Reshaping an antibody Fv against CCR4-NOT transcription complex subunit 9

This site on CCR4-NOT transcription complex subunit 9, from Agaricomycetes, sets a greasy helical patch beside a run of basic side chains. A binder has to cover the hydrocarbon without burying those charges unpartnered.

Target: METGSELSKTVAIFIVQKILLDETGLTYICHTYERFYAVGTVLSNMVNQLVETQAVRLLKHVVRCYLRLSDNLRYHQSYTL

Starting Fv: VH: QVQLVESGGGVVQPGRSLRLSCAASGFSFSLYIAHWVRQAPGKGLEWVAVIFPIVNYTYYTDSVKGRFTISRDNSKNTLYLQMNTLRAEDTAVYYCARETESDKYPDVFIMDVWGKGTTVTVSS VL: DIQMTQSPSSLSASVGDRVTITCRASQSVSSYLNWYQQKPGKAPKLLIYAASNLESGVPSRFSGSGSGTDFTLTISSLQPEDFATYYCQQDISLPFTFGGGTKVEIK

All structures and outcomes here come from computational prediction, with nothing measured in the lab. Numbering is sequential along each chain. Antibody residues are marked heavy or light, and unmarked residues belong to the target.

At the start, heavy CDR2 covers V47, L59, V63 and Y66, while heavy CDR3 and the light chain meet R57, K60 and R64.

1. The first mutant is heavy L31R/Y105N. The leucine rests on L67, and the tyrosine has no steady contact. For this binder, the pair is predicted to help binding, and the mutant becomes the working design. Heavy R31 keeps L67 and adds a salt bridge to D71, while heavy N105 grazes K60. The bridge is the likelier cause, though neither swap is tested alone.

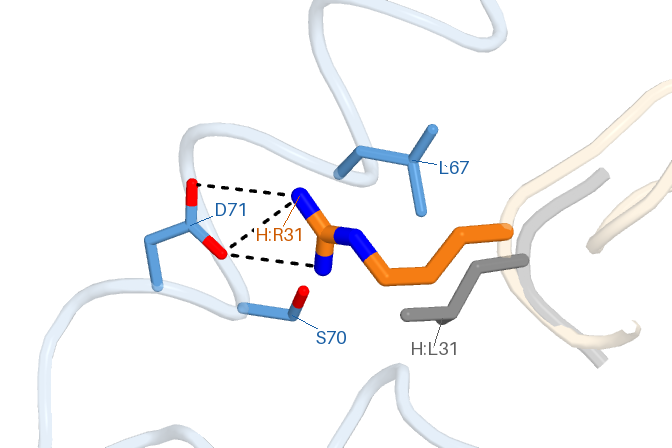
Heavy L31R beside L67, S70 and D71, with the old side chain gray, the new one orange and target residues blue. The close-ups each come from a single predicted structure, whose polar contacts are dashed; some don't hold up in repeat predictions, and the text doesn't count them.

2. Heavy Y57N/D107T/F109E replaces a tyrosine on V51, V56 and L59, an aspartate hydrogen-bonded to H61, and a phenylalanine against V56, R57 and K60. Once these are introduced, predicted binding weakens, and they are dropped. The pose shifts: heavy E109 pairs with R64, heavy T107 meets F14 and Q17, and heavy N57 retains only L59. New charge pairing may not repay the loss of two rings.

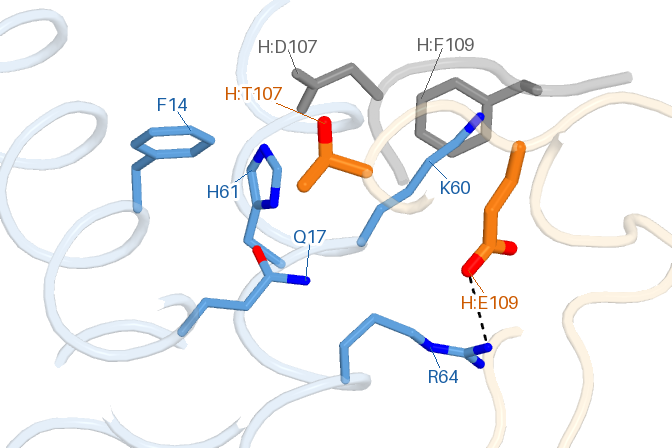
Heavy D107T/F109E near F14, Q17, H61 and R64, with the old binder laid onto the new pose.

3. In heavy F29L/I33L/P106L, the phenylalanine has no steady partner, the isoleucine touches K60, and the proline lies against H61 and R64. Swapping these in is expected to leave an equally good binder, so the working design stays. Heavy L106 keeps both contacts and heavy L33 eases off K60, suggesting some latitude in shape.

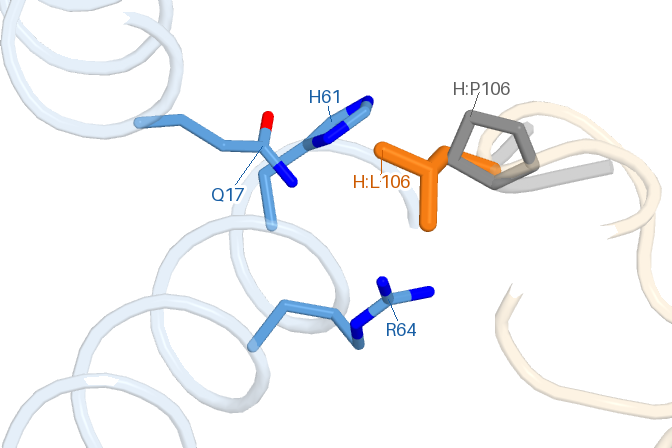
Heavy P106L beside Q17, H61 and R64.

4. Heavy Y57T with light Y32V replaces two tyrosines, the first on V51, V56 and L59, the second on R57. This mutant is modelled as just as able to bind, and is set aside. Heavy T57 holds V51 and L59, while light V32 only brushes R57. Heavy Y59 gains a hydrogen bond to the V51 backbone, which may compensate.

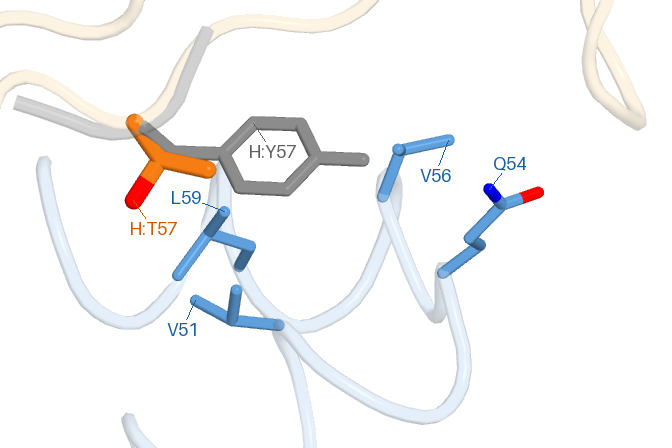
Heavy Y57T among V51, Q54, V56 and L59.

5. Heavy V55A/E99L/V108L alters a valine nestled among V47, L59, V63 and Y66, a glutamate salt-bridged to K60, and a valine whose backbone bonds to K60. According to the prediction, the binder becomes far worse at holding the target, and the swaps are discarded. No reliable pose emerges, so there are no new contacts to read. Lost hydrophobic bulk and an unpaired K60 are both plausible causes.

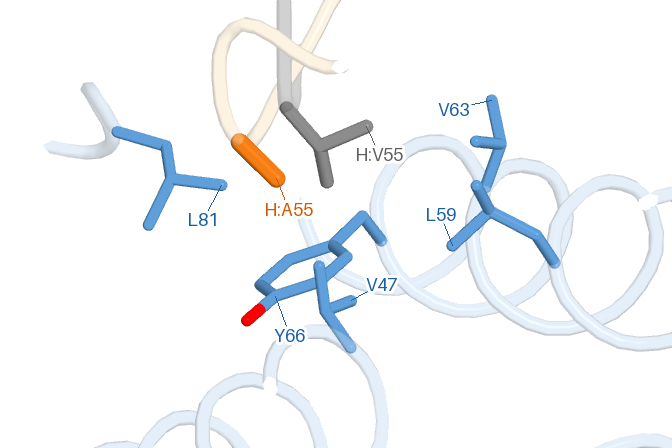
Heavy V55A with V47, L59, V63 and Y66.

6. Heavy F52S with light I92Y changes a ring lying over V56, L59 and K60 and an isoleucine whose backbone bonds to R57. For this binder, the pair is computed to be binding-neutral and is not kept. Both new residues only skim the target. Fresh packing, by heavy Y59 on Q54 and light F96 on V56, may offset the missing ring.

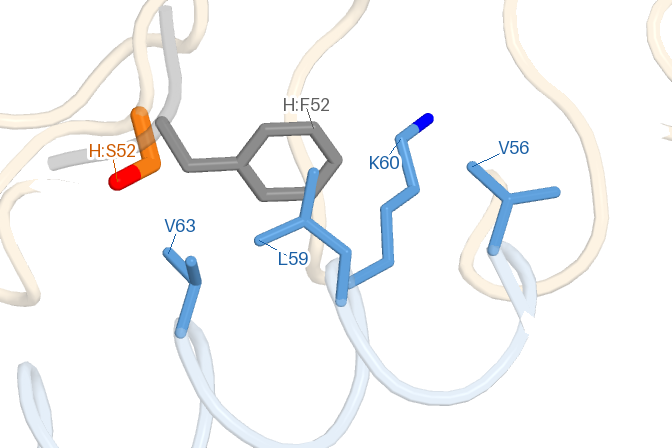
Heavy F52S beside V56, L59, K60 and V63.

7. Heavy I33V with light Y32E replaces side chains resting on K60 and R57, respectively. Once both are in, predicted binding is neither tighter nor weaker, and the working design stands. Heavy V33 loses K60, while light E32 forms a salt bridge to R57. The effects may cancel, or both may be small.

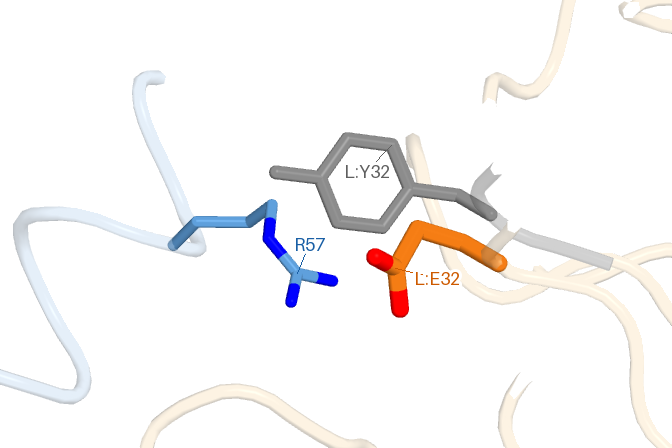
Light Y32E beside R57.

8. Heavy S30P/S102G removes two serines, one grazing L67 and the other lying against R64. Swapping in the pair is predicted to leave binding about as strong, and neither is retained. The new residues make no steady contact, so the serine contacts probably contribute little.

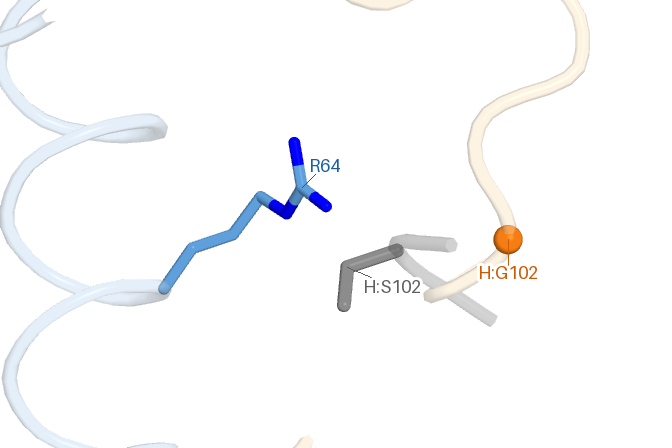
Heavy S102G beside R64.

9. Heavy V55I/E101P comes with light F96Y. The valine touches V47, L59, V63 and Y66, the glutamate has no steady partner, and the phenylalanine brushes V56. This mutant is expected to be better able to bind, and becomes the working design. Heavy I55 keeps the same neighbours, heavy P101 meets R64, and light Y96 hydrogen-bonds to K60, which loses its bond to the heavy V108 backbone. Fuller packing, a stiffer loop and the added hydroxyl could each contribute.

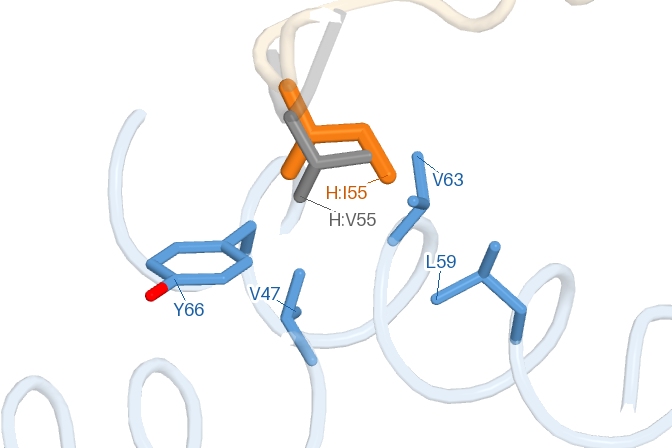
Heavy V55I among V47, L59, V63 and Y66.

10. Heavy F29L/I33L revisits the phenylalanine with no steady contact and the isoleucine on K60. According to the prediction, the binder is no better or worse at holding the target, so the working design stays. Heavy L29 remains off the interface and heavy L33 touches K60, apparently doing the isoleucine's job.

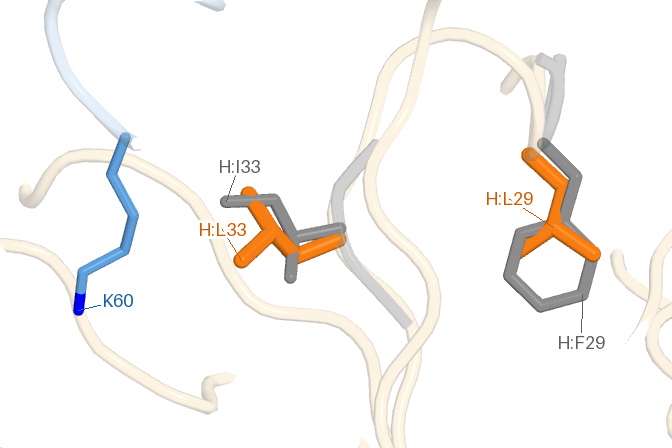
Heavy F29L/I33L with K60.

11. Heavy I55M/F109W changes the isoleucine on V47, L59, V63 and Y66 and the phenylalanine now against K60, H61 and R64. For this binder, the pair is predicted to hinder binding and is dropped. Heavy M55 trades L59 for V62, heavy W109 trades H61 for V63, and heavy P101 loses R64. The longer chain or the wider ring may spoil the fit.

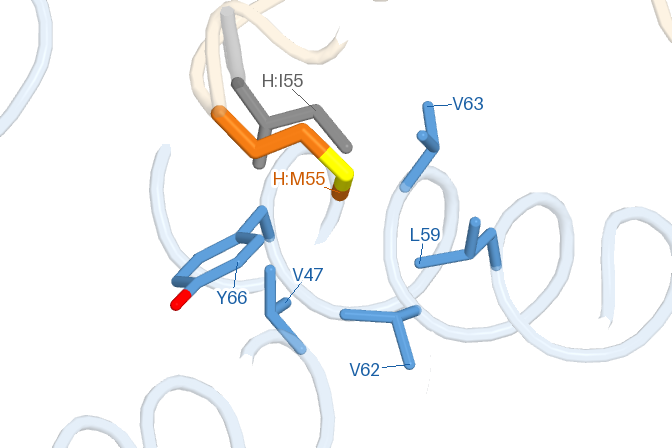
Heavy I55M among V47, L59, V62, V63 and Y66.

12. Heavy P106V with light Y32A replaces a proline whose backbone bonds to R64 and a tyrosine that lies against R57 and hydrogen-bonds to it. Once these are introduced, modelled affinity hardly moves, and they are not kept. Heavy V106 preserves the backbone bond, while light A32 lets go of R57, a contact that seems dispensable.

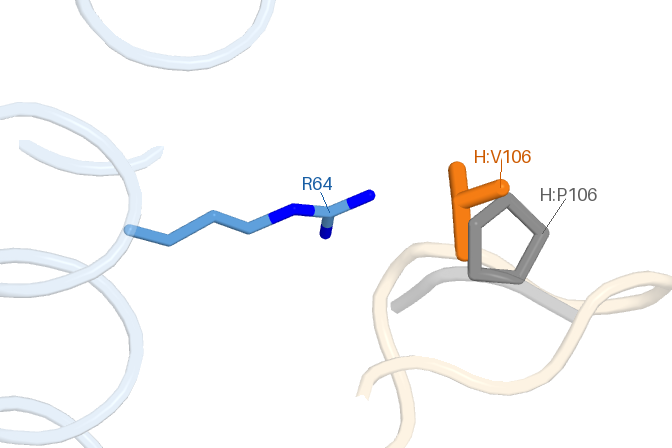
Heavy P106V beside R64.

13. In heavy D103E/P106L, the aspartate has no steady contact at this stage, and the proline's backbone holds R64. Swapping in both is expected to give an equally good binder, leaving the working design unchanged. Heavy E103 finds no partner. Heavy L106 keeps the bond and adds packing against R64, and heavy D107 bonds to Q17, without evident benefit.

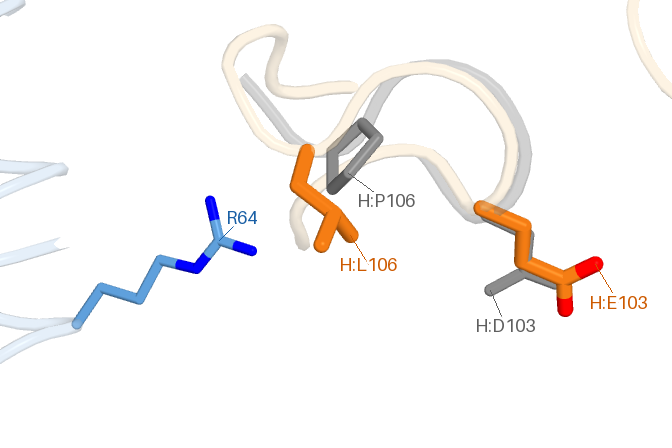
Heavy D103E/P106L with R64.

14. Heavy F29L/P106L again changes the noncontacting phenylalanine and the proline bonded to R64. This mutant is predicted to be just as able to bind, and is set aside. Heavy L29 has no steady contact, heavy D107 again reaches Q17, and the R64 bond persists, presumably because it needs only the main chain.

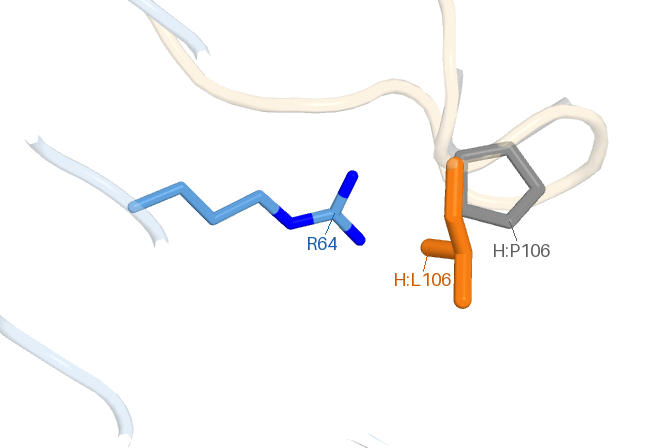
Heavy P106L beside R64.

15. Heavy Y57R/D107N replaces the tyrosine on V51, V56 and L59 and an aspartate whose backbone bonds to H61. According to the prediction, the binder becomes better at holding the target, and both swaps join the working design. Heavy R57 hydrogen-bonds to the backbone of V47 and L50, while heavy Y59 settles on V51 and T53 and bonds to the V51 backbone. Heavy N107 keeps H61, touches F14 and bonds to Q17. Arginine suits exposed carbonyls near a helix end, which may explain the gain, but the asparagine could matter as much.

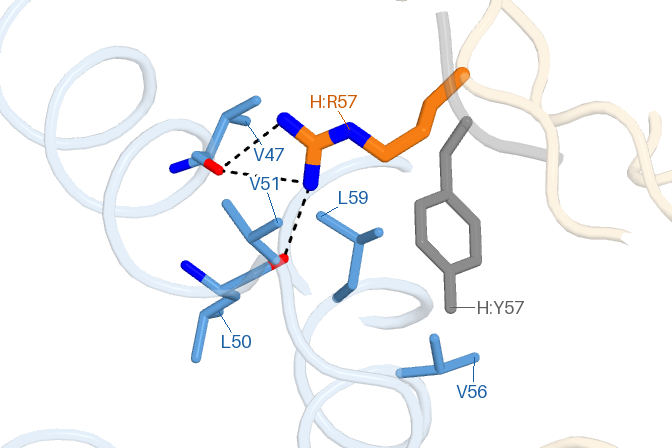
Heavy Y57R among V47, L50, V51, V56 and L59.

16. Heavy Y59I/P106I changes the tyrosine that bonds to the V51 backbone and covers V51, T53 and V56, plus the proline bonded to R64. For this binder, the pair is computed to hinder binding and is discarded. Heavy I59 touches only Q54, heavy I106 lies against L21 and R64 without the backbone bond, and heavy R57 loses its bonds to V47 and L50. Since heavy 106 tolerates leucine and valine, the tyrosine's loss is the likelier cause.

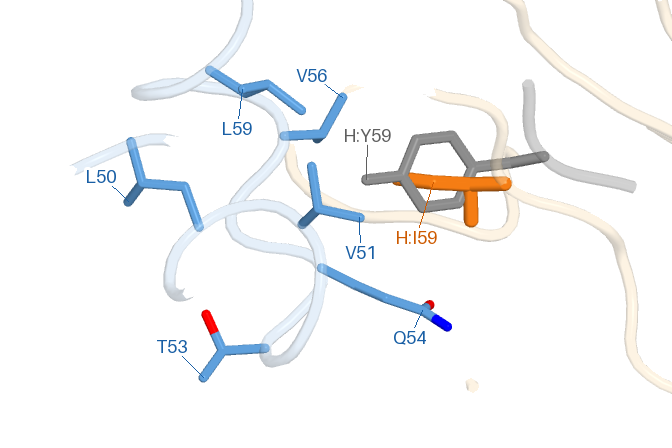
Heavy Y59I near V51, T53, Q54 and V56.

17. Heavy P101E/F109E replaces the proline on R64 and the ring against K60, H61 and R64. Once both are introduced, the binder is predicted to be weaker, and the working design stands. Both glutamates form salt bridges to R64, and heavy E109 also pairs with R57, yet heavy N107 loses F14 and Q17. Stripping water from the carboxylates may cost more than the bridges return.

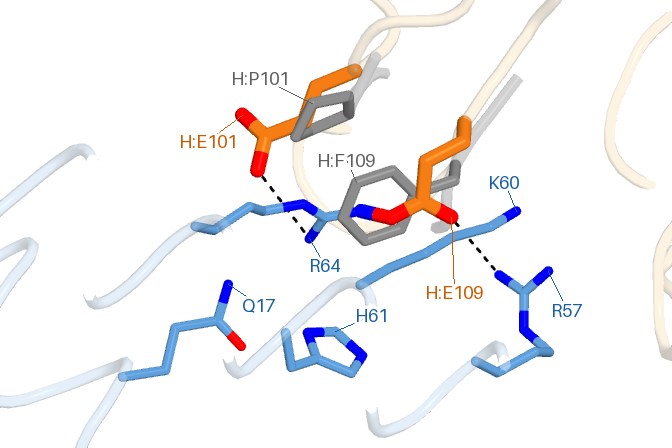
Heavy P101E/F109E with Q17, R57, K60, H61 and R64.

The best design is mutant 15, which carries heavy L31R/V55I/Y57R/E101P/Y105N/D107N and light F96Y. It is predicted to bind far better than the start, with a confidently modelled interface.

Final Fv: VH: QVQLVESGGGVVQPGRSLRLSCAASGFSFSRYIAHWVRQAPGKGLEWVAVIFPIINRTYYTDSVKGRFTISRDNSKNTLYLQMNTLRAEDTAVYYCARETPSDKNPNVFIMDVWGKGTTVTVSS VL: DIQMTQSPSSLSASVGDRVTITCRASQSVSSYLNWYQQKPGKAPKLLIYAASNLESGVPSRFSGSGSGTDFTLTISSLQPEDFATYYCQQDISLPYTFGGGTKVEIK

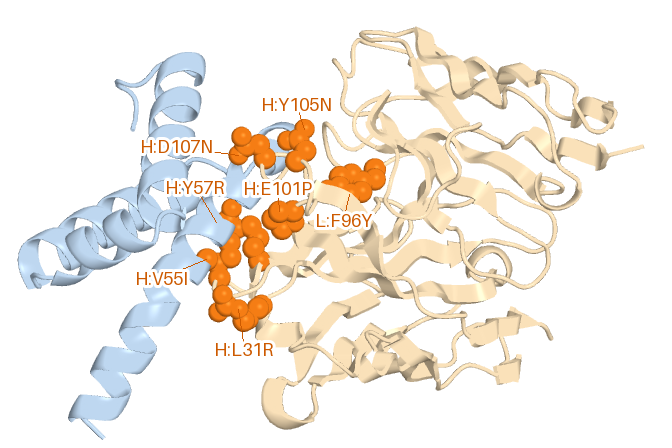
The final complex, with the target pale blue, the binder pale orange and side chains that differ from the start as orange spheres.

The predictions favor a hydrophobic centre with polar anchors around it, although every swap is judged in combination. Heavy I54 and I55 cover the greasy patch, with a branched aliphatic side chain preferred at heavy 55. At the rim, the favored residues are heavy R31 for D71, heavy R57 and Y59 for the backbone around V47 to V51, and heavy N107 for F14 and Q17.

Along the basic stretch, the predictions favor heavy E99 and light Y96 as partners for K60, with heavy P101 and F109 supplying nonpolar packing against R64. Heavy 33 and light 32 appear forgiving. The swaps to avoid, each seen only alongside others, are alanine or methionine at heavy 55, isoleucine at heavy 59, leucine at heavy 99, and glutamate or tryptophan at heavy 109. Despite the site's positive charge, trading packing for extra salt bridges is not predicted to pay.